The target was a large polyvalent protein associated domain-containing protein from an unclassified Halobacteriovorax, possibly a single domain of it, with the sequence: MKKSFTFASHNKAPERNIDSIKFEVKKYITRERKKKLPEGTDYWDFDCKIGADESVSEKIDLKEIGKNIDNLFTEGHSGFYLEILAKAAYKSNVKETTKKK

Its site was a lysine-rich surface formed by two helical segments and a short stretch of strand. The binder was a 125-residue nanobody, which began as: QVQLVESGGGSVQAGGSLRLSCAASGSTYRIDNMGWFRQAPGKEREGVAALDTIFGTTYYADSVKGRFTVSLDNAKNTVYLQMNSLKPEDTALYYCAAFVDTIGSPLPPSEVDYWGQGTQVTVSA

Folding the sequences together gives this model.
């Protein structure tokens, strides 16, 4: 998913529209998780980005999407950009992240 | 299909604490909310607490806010209910519940897709 959302709606309060947006995002994630995994992979992971628009979007964890949507609304933005890309992942092949400098 | 197994019920005196657990198994990828309902004798089943399994949003009935805490261990597909400052009116059969394709608050019992068997909580005066 790569999509821009608006908080304003002609016929709803912004809070109701936010609930509908969160539902759409959850439906997307559950559909992606249902898809057959490529051979040799263990689960579906997700690369997520959010921002006031695409050019200022930053990486976030999947579980932070709801909080980030709420924060963008309370900060006065008219909408936001959300990117969610599914990727097949391995539990036993956790890449070493460097801590040595 | 989803199966739900509750544990942790029992008897305590007023002011005491209990922690309920509910493990989900089967097609758990479909679940977007999990929560707890209760039914006292002669009353209808009511929503107590629930949690969005993707975004982590929590929901509570007004009667339990500040006393009960719902939490989730995603790795175990297990939802917990920490019940503190228990009152005799909290006496009920407590049911674990799972929701699929939830819109809005997951506190109405009519929206539940899967029920557990229930675990009894008894609070003595």
């Amino acid at each position: 998913m790569k999509k821009s959302f608006t908080f304003a709606s002609h016929n709803k309060a912004p809070e109701r529209n936010i609930d509908s947006i969160k539902f759409e995002v959850k439906k997307y994630i559950t559909r992606e998780r249902k898809k057959k995994l490529p051979e040799g992979t263990d689960y579906w992971d997700f690369d997520c980005k959010i921002g006031a628009d695409e050019s200022v979007s930053e990486k976030i964890d999947l579980k932070e999407i709801g909080k980030n949507i709420d924060n963008l609304f309370t900060e006065g933005h008219s909408g936001f950009y959300l990117e969610i890309l599914a990727k097949a992942a391995y539990k036993s092949n956790v890449k070493e992240t460097t801590k040595k400098k | 299909q989803v199966q739900l197994v509750e544990s942790g019920g029992g008897s305590v005196q007023a002011g005491g604490s209990l922690r309920l657990s509910c493990a989900a198994s089967g097609s758990t990828y479909r679940i977007d909310n999990m929560g707890w309902f209760r039914q006292a004798p002669g009353k209808e089943r009511e929503g107590v607490a629930a949690l969005d399994t993707i975004f982590g949003t929590t929901y509570y009935a007004d009667s339990v806010k500040g006393r009960f805490t719902v939490s989730l261990d995603n790795a175990k597909n297990t939802v917990y209910l920490q019940m503190n400052s228990l009152k005799p009116e909290d006496t009920a059969l407590y049911y674990c519940a799972a929701f699929v394709d939830t819109i809005g608050s997951p506190l109405p019992p009519s929206e539940v897709d899967y029920w557990g068997q229930g675990t009894q909580v008894t609070v003595s005066a």

All structures and outcomes were computed rather than measured, so every effect on binding is a prediction. Residues are numbered sequentially along each chain, not by an antibody scheme. Each trial mutated the best design so far, called the template.

Trial 1 changed binder Tyr29 to Ile in CDR1 and Ile103 to Ser in CDR3. The original residues rested against target Lys34 and Phe23, respectively. The variant was predicted to be a weaker binder than the template. It could not be placed reliably, so its contacts were unknown, but both smaller side chains may have given up useful packing.

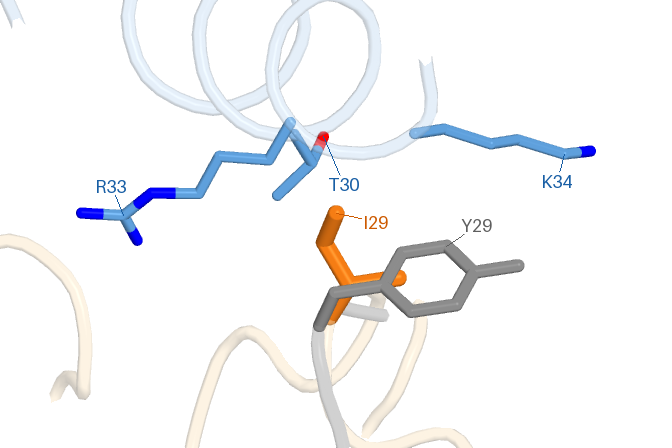
Binder Tyr29 to Ile is overlaid on the template pose near target Arg33 and Lys34, with the old side chain gray, the new one orange and target residues blue. Only one of the repeated predictions is pictured each time, with dashes for its possible hydrogen bonds; a bond that most other predictions lack is treated as absent in the text.

Trial 2 combined Phe55 to Tyr in CDR2 with Ile103 to Val. Binder Phe55 lay against target Lys22, Val25, Lys26, Ile65 and Gly66, and binder Ile103 against target Phe23. This pair underperformed the template in the modelling. No dependable pose emerged. A hydroxyl may have been unwelcome in a largely nonpolar patch, or valine too short to pack well.

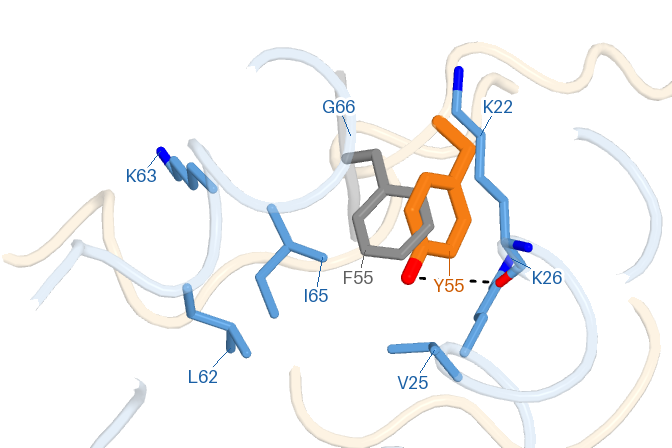
Binder Phe55 to Tyr is shown among target Lys22, Val25, Lys26 and Ile65.

Trial 3 altered the same contacts with Phe55 to Asp and Ile103 to Val. Predicted affinity was reduced, and the binding geometry was uncertain. Burying a carboxylate beside target Val25 and Ile65 could be costly despite the nearby lysines, although Ile103 to Val might also have been responsible.

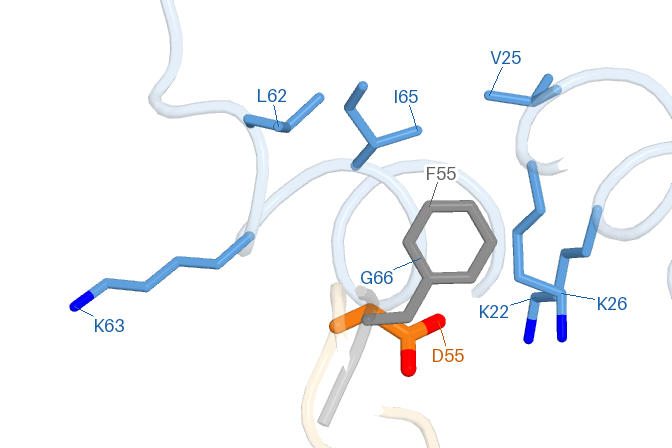
Binder Phe55 to Asp is overlaid on the template pose near target Lys22, Val25 and Ile65.

Trial 4 changed Ile54 to Phe in CDR2 and Asp101 to Met in CDR3, replacing residues that touched target Lys26 and Phe23, respectively. Following these mutations, the nanobody was expected to bind less tightly. Without a trustworthy pose, crowding by the ring and loss of a negative charge near a basic surface both remained possible causes.

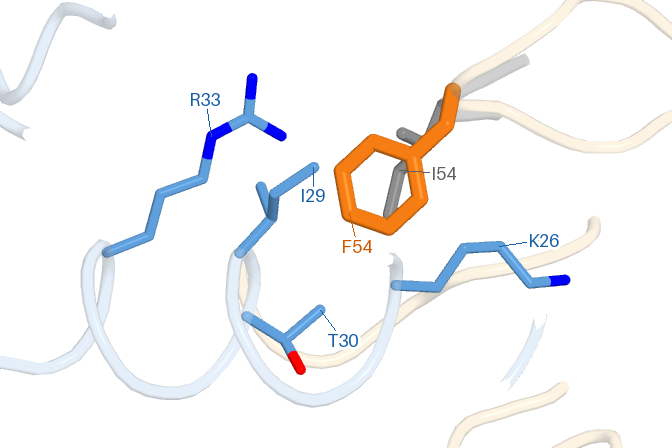
Binder Ile54 to Phe is overlaid on the template pose beside target Lys26 and Ile29.

Trial 5 paired Asp32 to Thr in CDR1 with Phe55 to Ile. Binder Asp32 grazed target Lys26, while binder Phe55 covered the patch around target Val25 and Ile65. With these mutations the modelled complex strengthened, and the variant became the template.

The pose shifted. Binder Thr32 brushed target Lys26 and Thr30, and binder Ile55 packed against target Lys22 and Ile65, with a main-chain hydrogen bond to target Gly66. Further hydrogen bonds joined binder Tyr29 to the backbone of target Arg33, binder Asn33 to target Lys26, and the backbones of binder Ile54 and target Lys63. A smaller, still nonpolar side chain may have let CDR2 approach the target backbone, but neither mutation was tested alone.

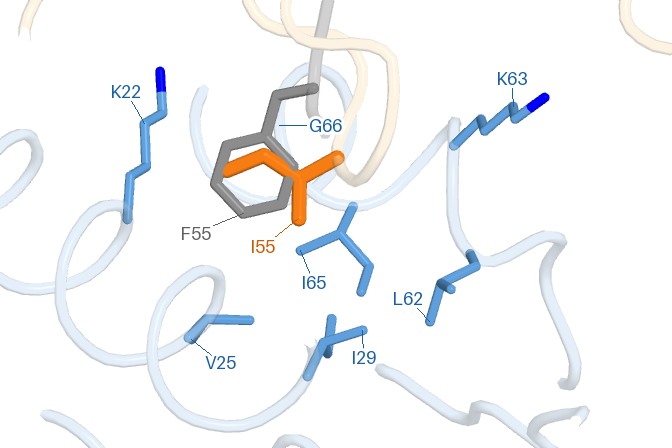
Binder Phe55 to Ile is shown with target Lys22, Ile65 and Gly66.

Trial 6 introduced Tyr29 to Arg and Asp101 to Glu. The tyrosine had packed against target Arg33 and Tyr43 and hydrogen-bonded to the former, while the aspartate now lay against target Lys34. With these changes, binding was predicted to be poorer. The new arginine kept only the contact with target Tyr43, and the glutamate scarcely reached target Lys34. These losses probably outweighed a new contact between binder Asn74 and target Lys63.

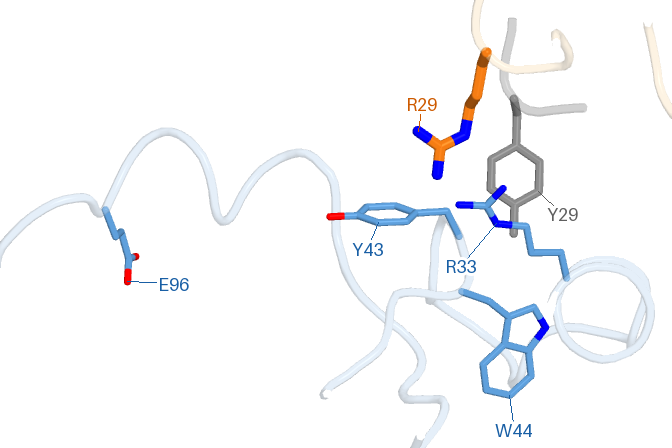
Binder Tyr29 to Arg is shown with target Arg33, Tyr43 and Trp44.

Trial 7 changed Thr53 to Asn and Gly56 to Asp, both in CDR2. The threonine had no stable target contact, and the glycine only skimmed target Lys63. The variant was a far weaker predicted binder, with no reliable pose. Lost contacts did not explain this, though replacing glycine may have distorted the loop.

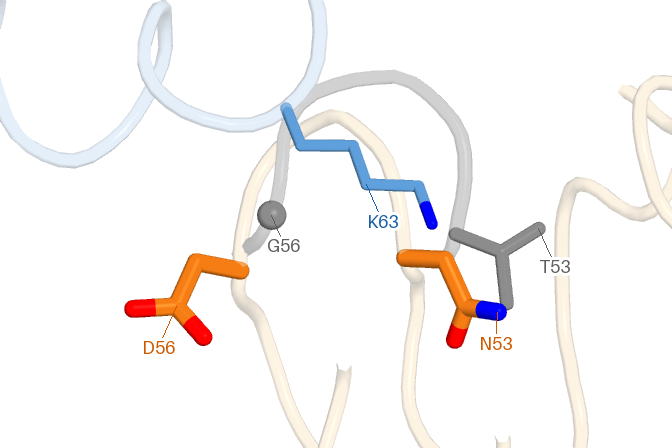
Binder Gly56 to Asp and Thr53 to Asn are shown with target Lys63.

Trial 8 combined Ile54 to Tyr with Thr102 to Val in CDR3. Binder Ile54 packed against target Lys26 and Ile29 and shared a backbone hydrogen bond with target Lys63, while the backbone of binder Thr102 bonded to target Lys26. In the modelling, the pair fell far below the template and could not be positioned with confidence. Tyrosine may have been too bulky for the space against the helix.

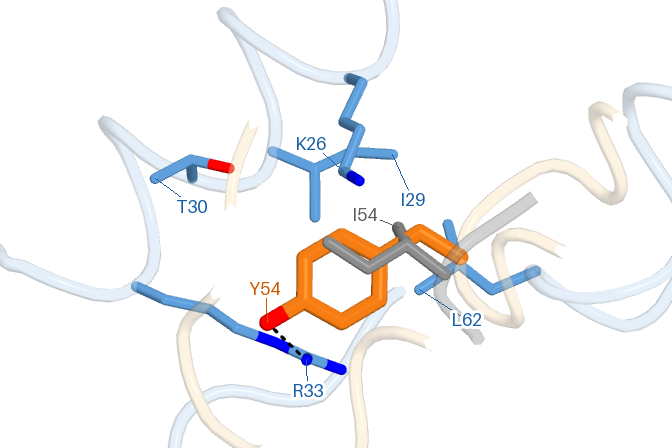
Binder Ile54 to Tyr is shown with target Lys26, Ile29 and Leu62.

Trial 9 changed Gly56 to Ser and Asp101 to Tyr. The glycine lightly touched target Lys63, and the aspartate met target Lys34. Computed affinity was greatly reduced, and new contacts could not be assigned. The variant may have lost a favorable charge pairing, a CDR2 conformation that needed glycine, or both.

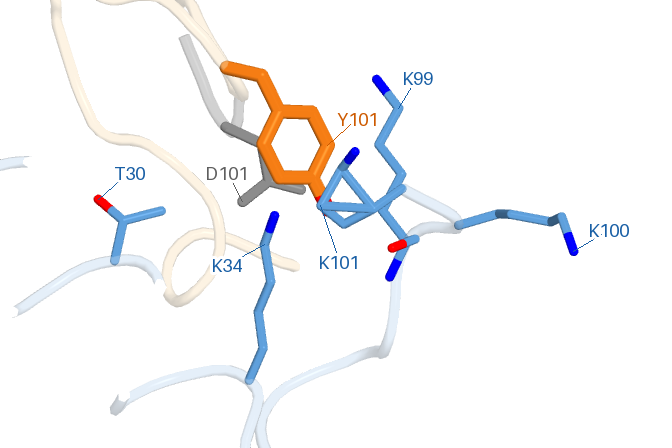
Binder Asp101 to Tyr is overlaid on the template pose near target Thr30 and Lys34.

Trial 10 paired Ile54 to Tyr with Val100 to Pro in CDR3. The isoleucine sat against target Lys26 and Ile29, whereas the valine made no persistent contact. After these mutations, the nanobody was expected to bind much less tightly, and its pose was unresolved. Proline may have bent CDR3, but every variant with an aromatic residue at binder position 54 had lost ground, consistent with crowding.

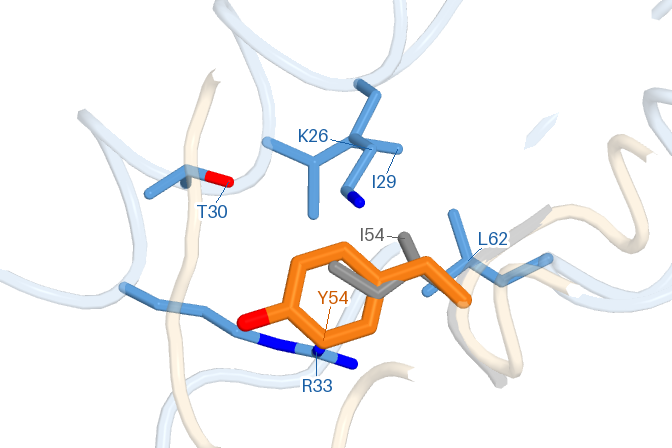
Binder Ile54 to Tyr is shown beside target Lys26, Ile29, Thr30 and Arg33.

Trial 11 introduced Ile55 to Gln and Ile103 to Tyr. The first isoleucine contacted target Lys22, Ile65 and Gly66, and the second target Phe23 and Lys27. Owing to this pair, the predicted complex weakened sharply, leaving no credible pose. Glutamine may have been too polar for its patch, or tyrosine too large.

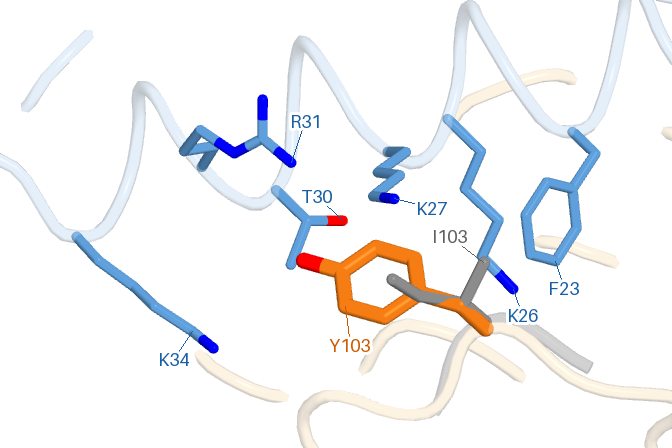
Binder Ile103 to Tyr is overlaid on the template pose near target Phe23, Lys26 and Lys27.

Trial 12 changed binder Arg30 to Gly in CDR1 and Ser105 to Asn in CDR3. The arginine grazed target Arg33 and Lys34, and the serine had no lasting contact. With both changes made, binding was predicted to be better, and they were carried forward. Neither new residue steadily touched the target, but binder Asn74 gained contact with target Lys63, and binder Ile103 with target Thr30. Removing a positive charge beside two basic residues plausibly eased repulsion, although the two mutations were not separated.

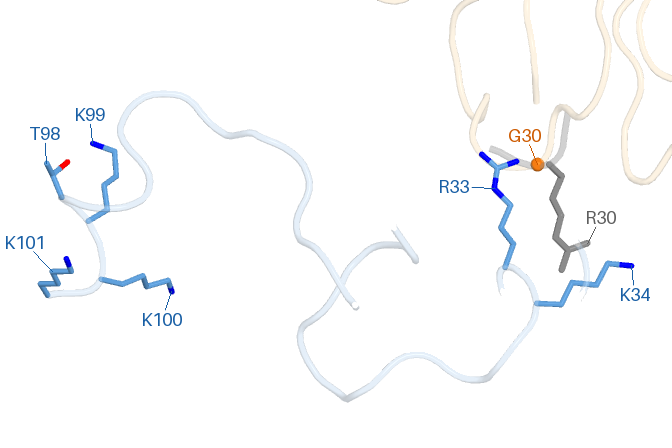
Binder Arg30 to Gly is shown with target Arg33 and Lys34.

Trial 13 combined Tyr29 to Glu with Ile55 to Val. The tyrosine packed against target Arg33 and Tyr43 and hydrogen-bonded to the backbones of target Arg33 and Trp44. The isoleucine still met target Lys22, Ile65 and Gly66. The variant was modelled as a much weaker binder, with no convincing placement. Glutamate probably could not replace the ring's packing, and valine offered less nonpolar surface.

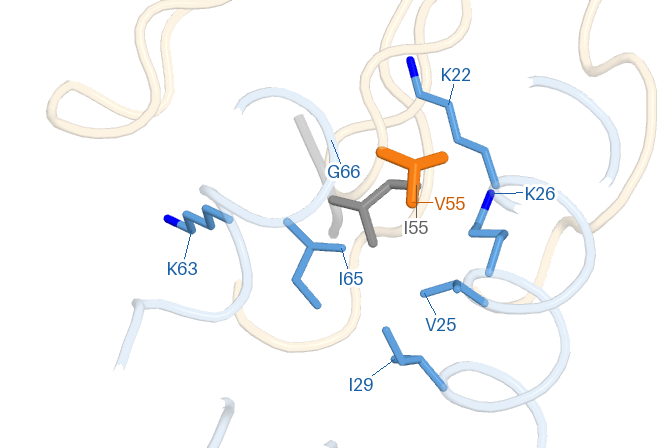
Binder Ile55 to Val is shown with target Lys22, Ile65 and Gly66.

Trial 14 changed Tyr29 to Leu and Ile54 to Glu. The tyrosine engaged target Arg33, Tyr43 and Trp44, and the isoleucine target Lys26, Ile29, Arg33 and Lys63. This set underperformed the template in the prediction. Binder Glu54 formed salt bridges with target Lys26 and Arg33 and kept the backbone bond to target Lys63, but binder Leu29 made no steady contact. Binder Asn33 lost its hydrogen bond to target Lys26, and binder Asp101 its salt bridge to target Lys34. Binder Ile55 gained target Leu62 while ceding target Lys22 to binder Thr57. The new charge pairs apparently did not repay the losses.

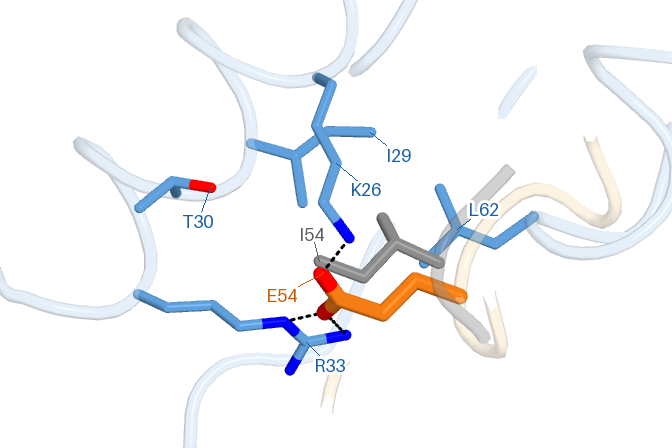
Binder Ile54 to Glu is shown with target Lys26, Ile29 and Arg33.

Trial 15 paired binder Asn33 to Asp in CDR1 with Asp113 to Ala in CDR3. The asparagine hydrogen-bonded to target Lys26, while binder Asp113 had no consistent target contact. Predicted affinity improved, and the variant became the template. Binder Asp33 formed a salt bridge with target Lys26, although binder Ile54 lost its backbone bond to target Lys63 and binder Ile103 its contact with target Thr30. Adding charge with little change of shape probably helped, but a contribution from Asp113 to Ala could not be excluded.

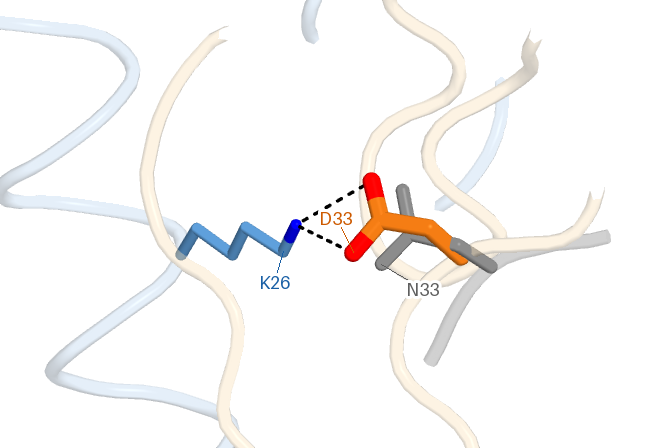
Binder Asn33 to Asp is shown with target Lys26.

Trial 16 changed Asp52 to Asn in CDR2 and Pro108 to Leu in CDR3. The aspartate packed against target Lys26 and formed a salt bridge with it, while the proline had no stable contact. Following these mutations, the nanobody was expected to bind far less tightly, and no reliable pose was found. Neutralizing the salt bridge was a likely cause, though replacing proline may also have reshaped CDR3.

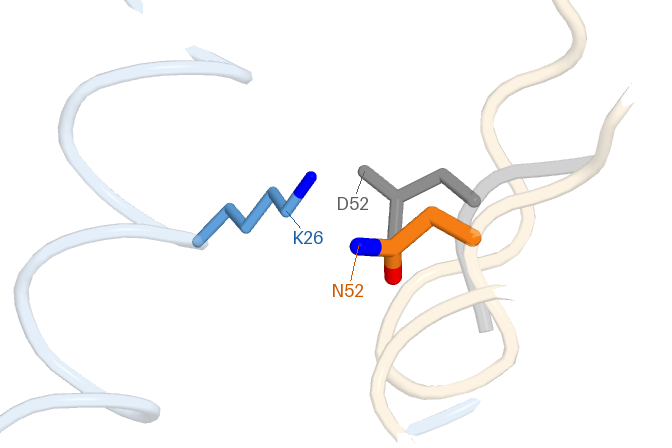
Binder Asp52 to Asn is shown with target Lys26.

The best design overall came from trial 15 and carried Arg30 to Gly, Asp32 to Thr, Asn33 to Asp, Phe55 to Ile, Ser105 to Asn and Asp113 to Ala. It was predicted to bind far better than the starting nanobody, with moderate confidence in the interface. Its sequence was: QVQLVESGGGSVQAGGSLRLSCAASGSTYGITDMGWFRQAPGKEREGVAALDTIIGTTYYADSVKGRFTVSLDNAKNTVYLQMNSLKPEDTALYYCAAFVDTIGNPLPPSEVAYWGQGTQVTVSA

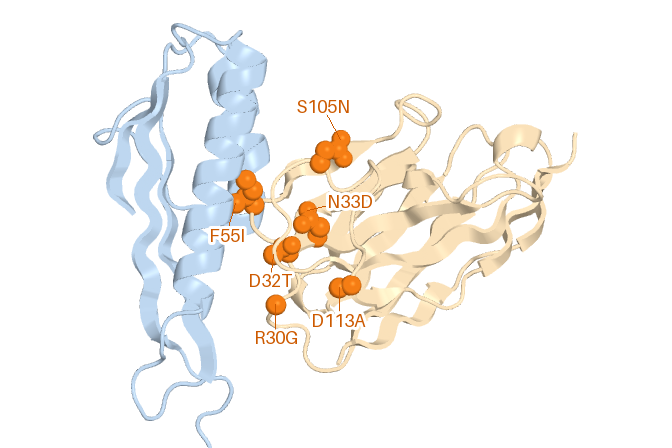
The final complex is shown with the target pale blue, the binder pale orange and side chains that differ from the start as orange spheres.

The predictions favored a binder that met this target's lysines with well-placed acids. Binder Asp33, Asp52 and the Thr102 backbone converged on target Lys26, and binder Asp101 paired with target Lys34. They also favored isoleucine at three binder positions: 54 against target Lys26 and Ile29, 55 against target Lys22 and Ile65 with a backbone bond to Gly66, and 103 against target Phe23, Lys26 and Lys27. Binder Tyr29 supplied ring packing on target Arg33 and Tyr43 along with a hydrogen bond, and framework Asn74 leaned on target Lys63.

Because mutations came in pairs, the preference at any one position remained an inference. Within that limit, the predictions argued against replacing binder Tyr29 or Gly56, placing aromatic rings at position 54, putting polar or shorter side chains at 55 or 103, keeping a positive charge at 30, or disturbing the aspartates at 52 and 101. Added negative charge appeared most useful where it reinforced an existing polar contact without sacrificing packing.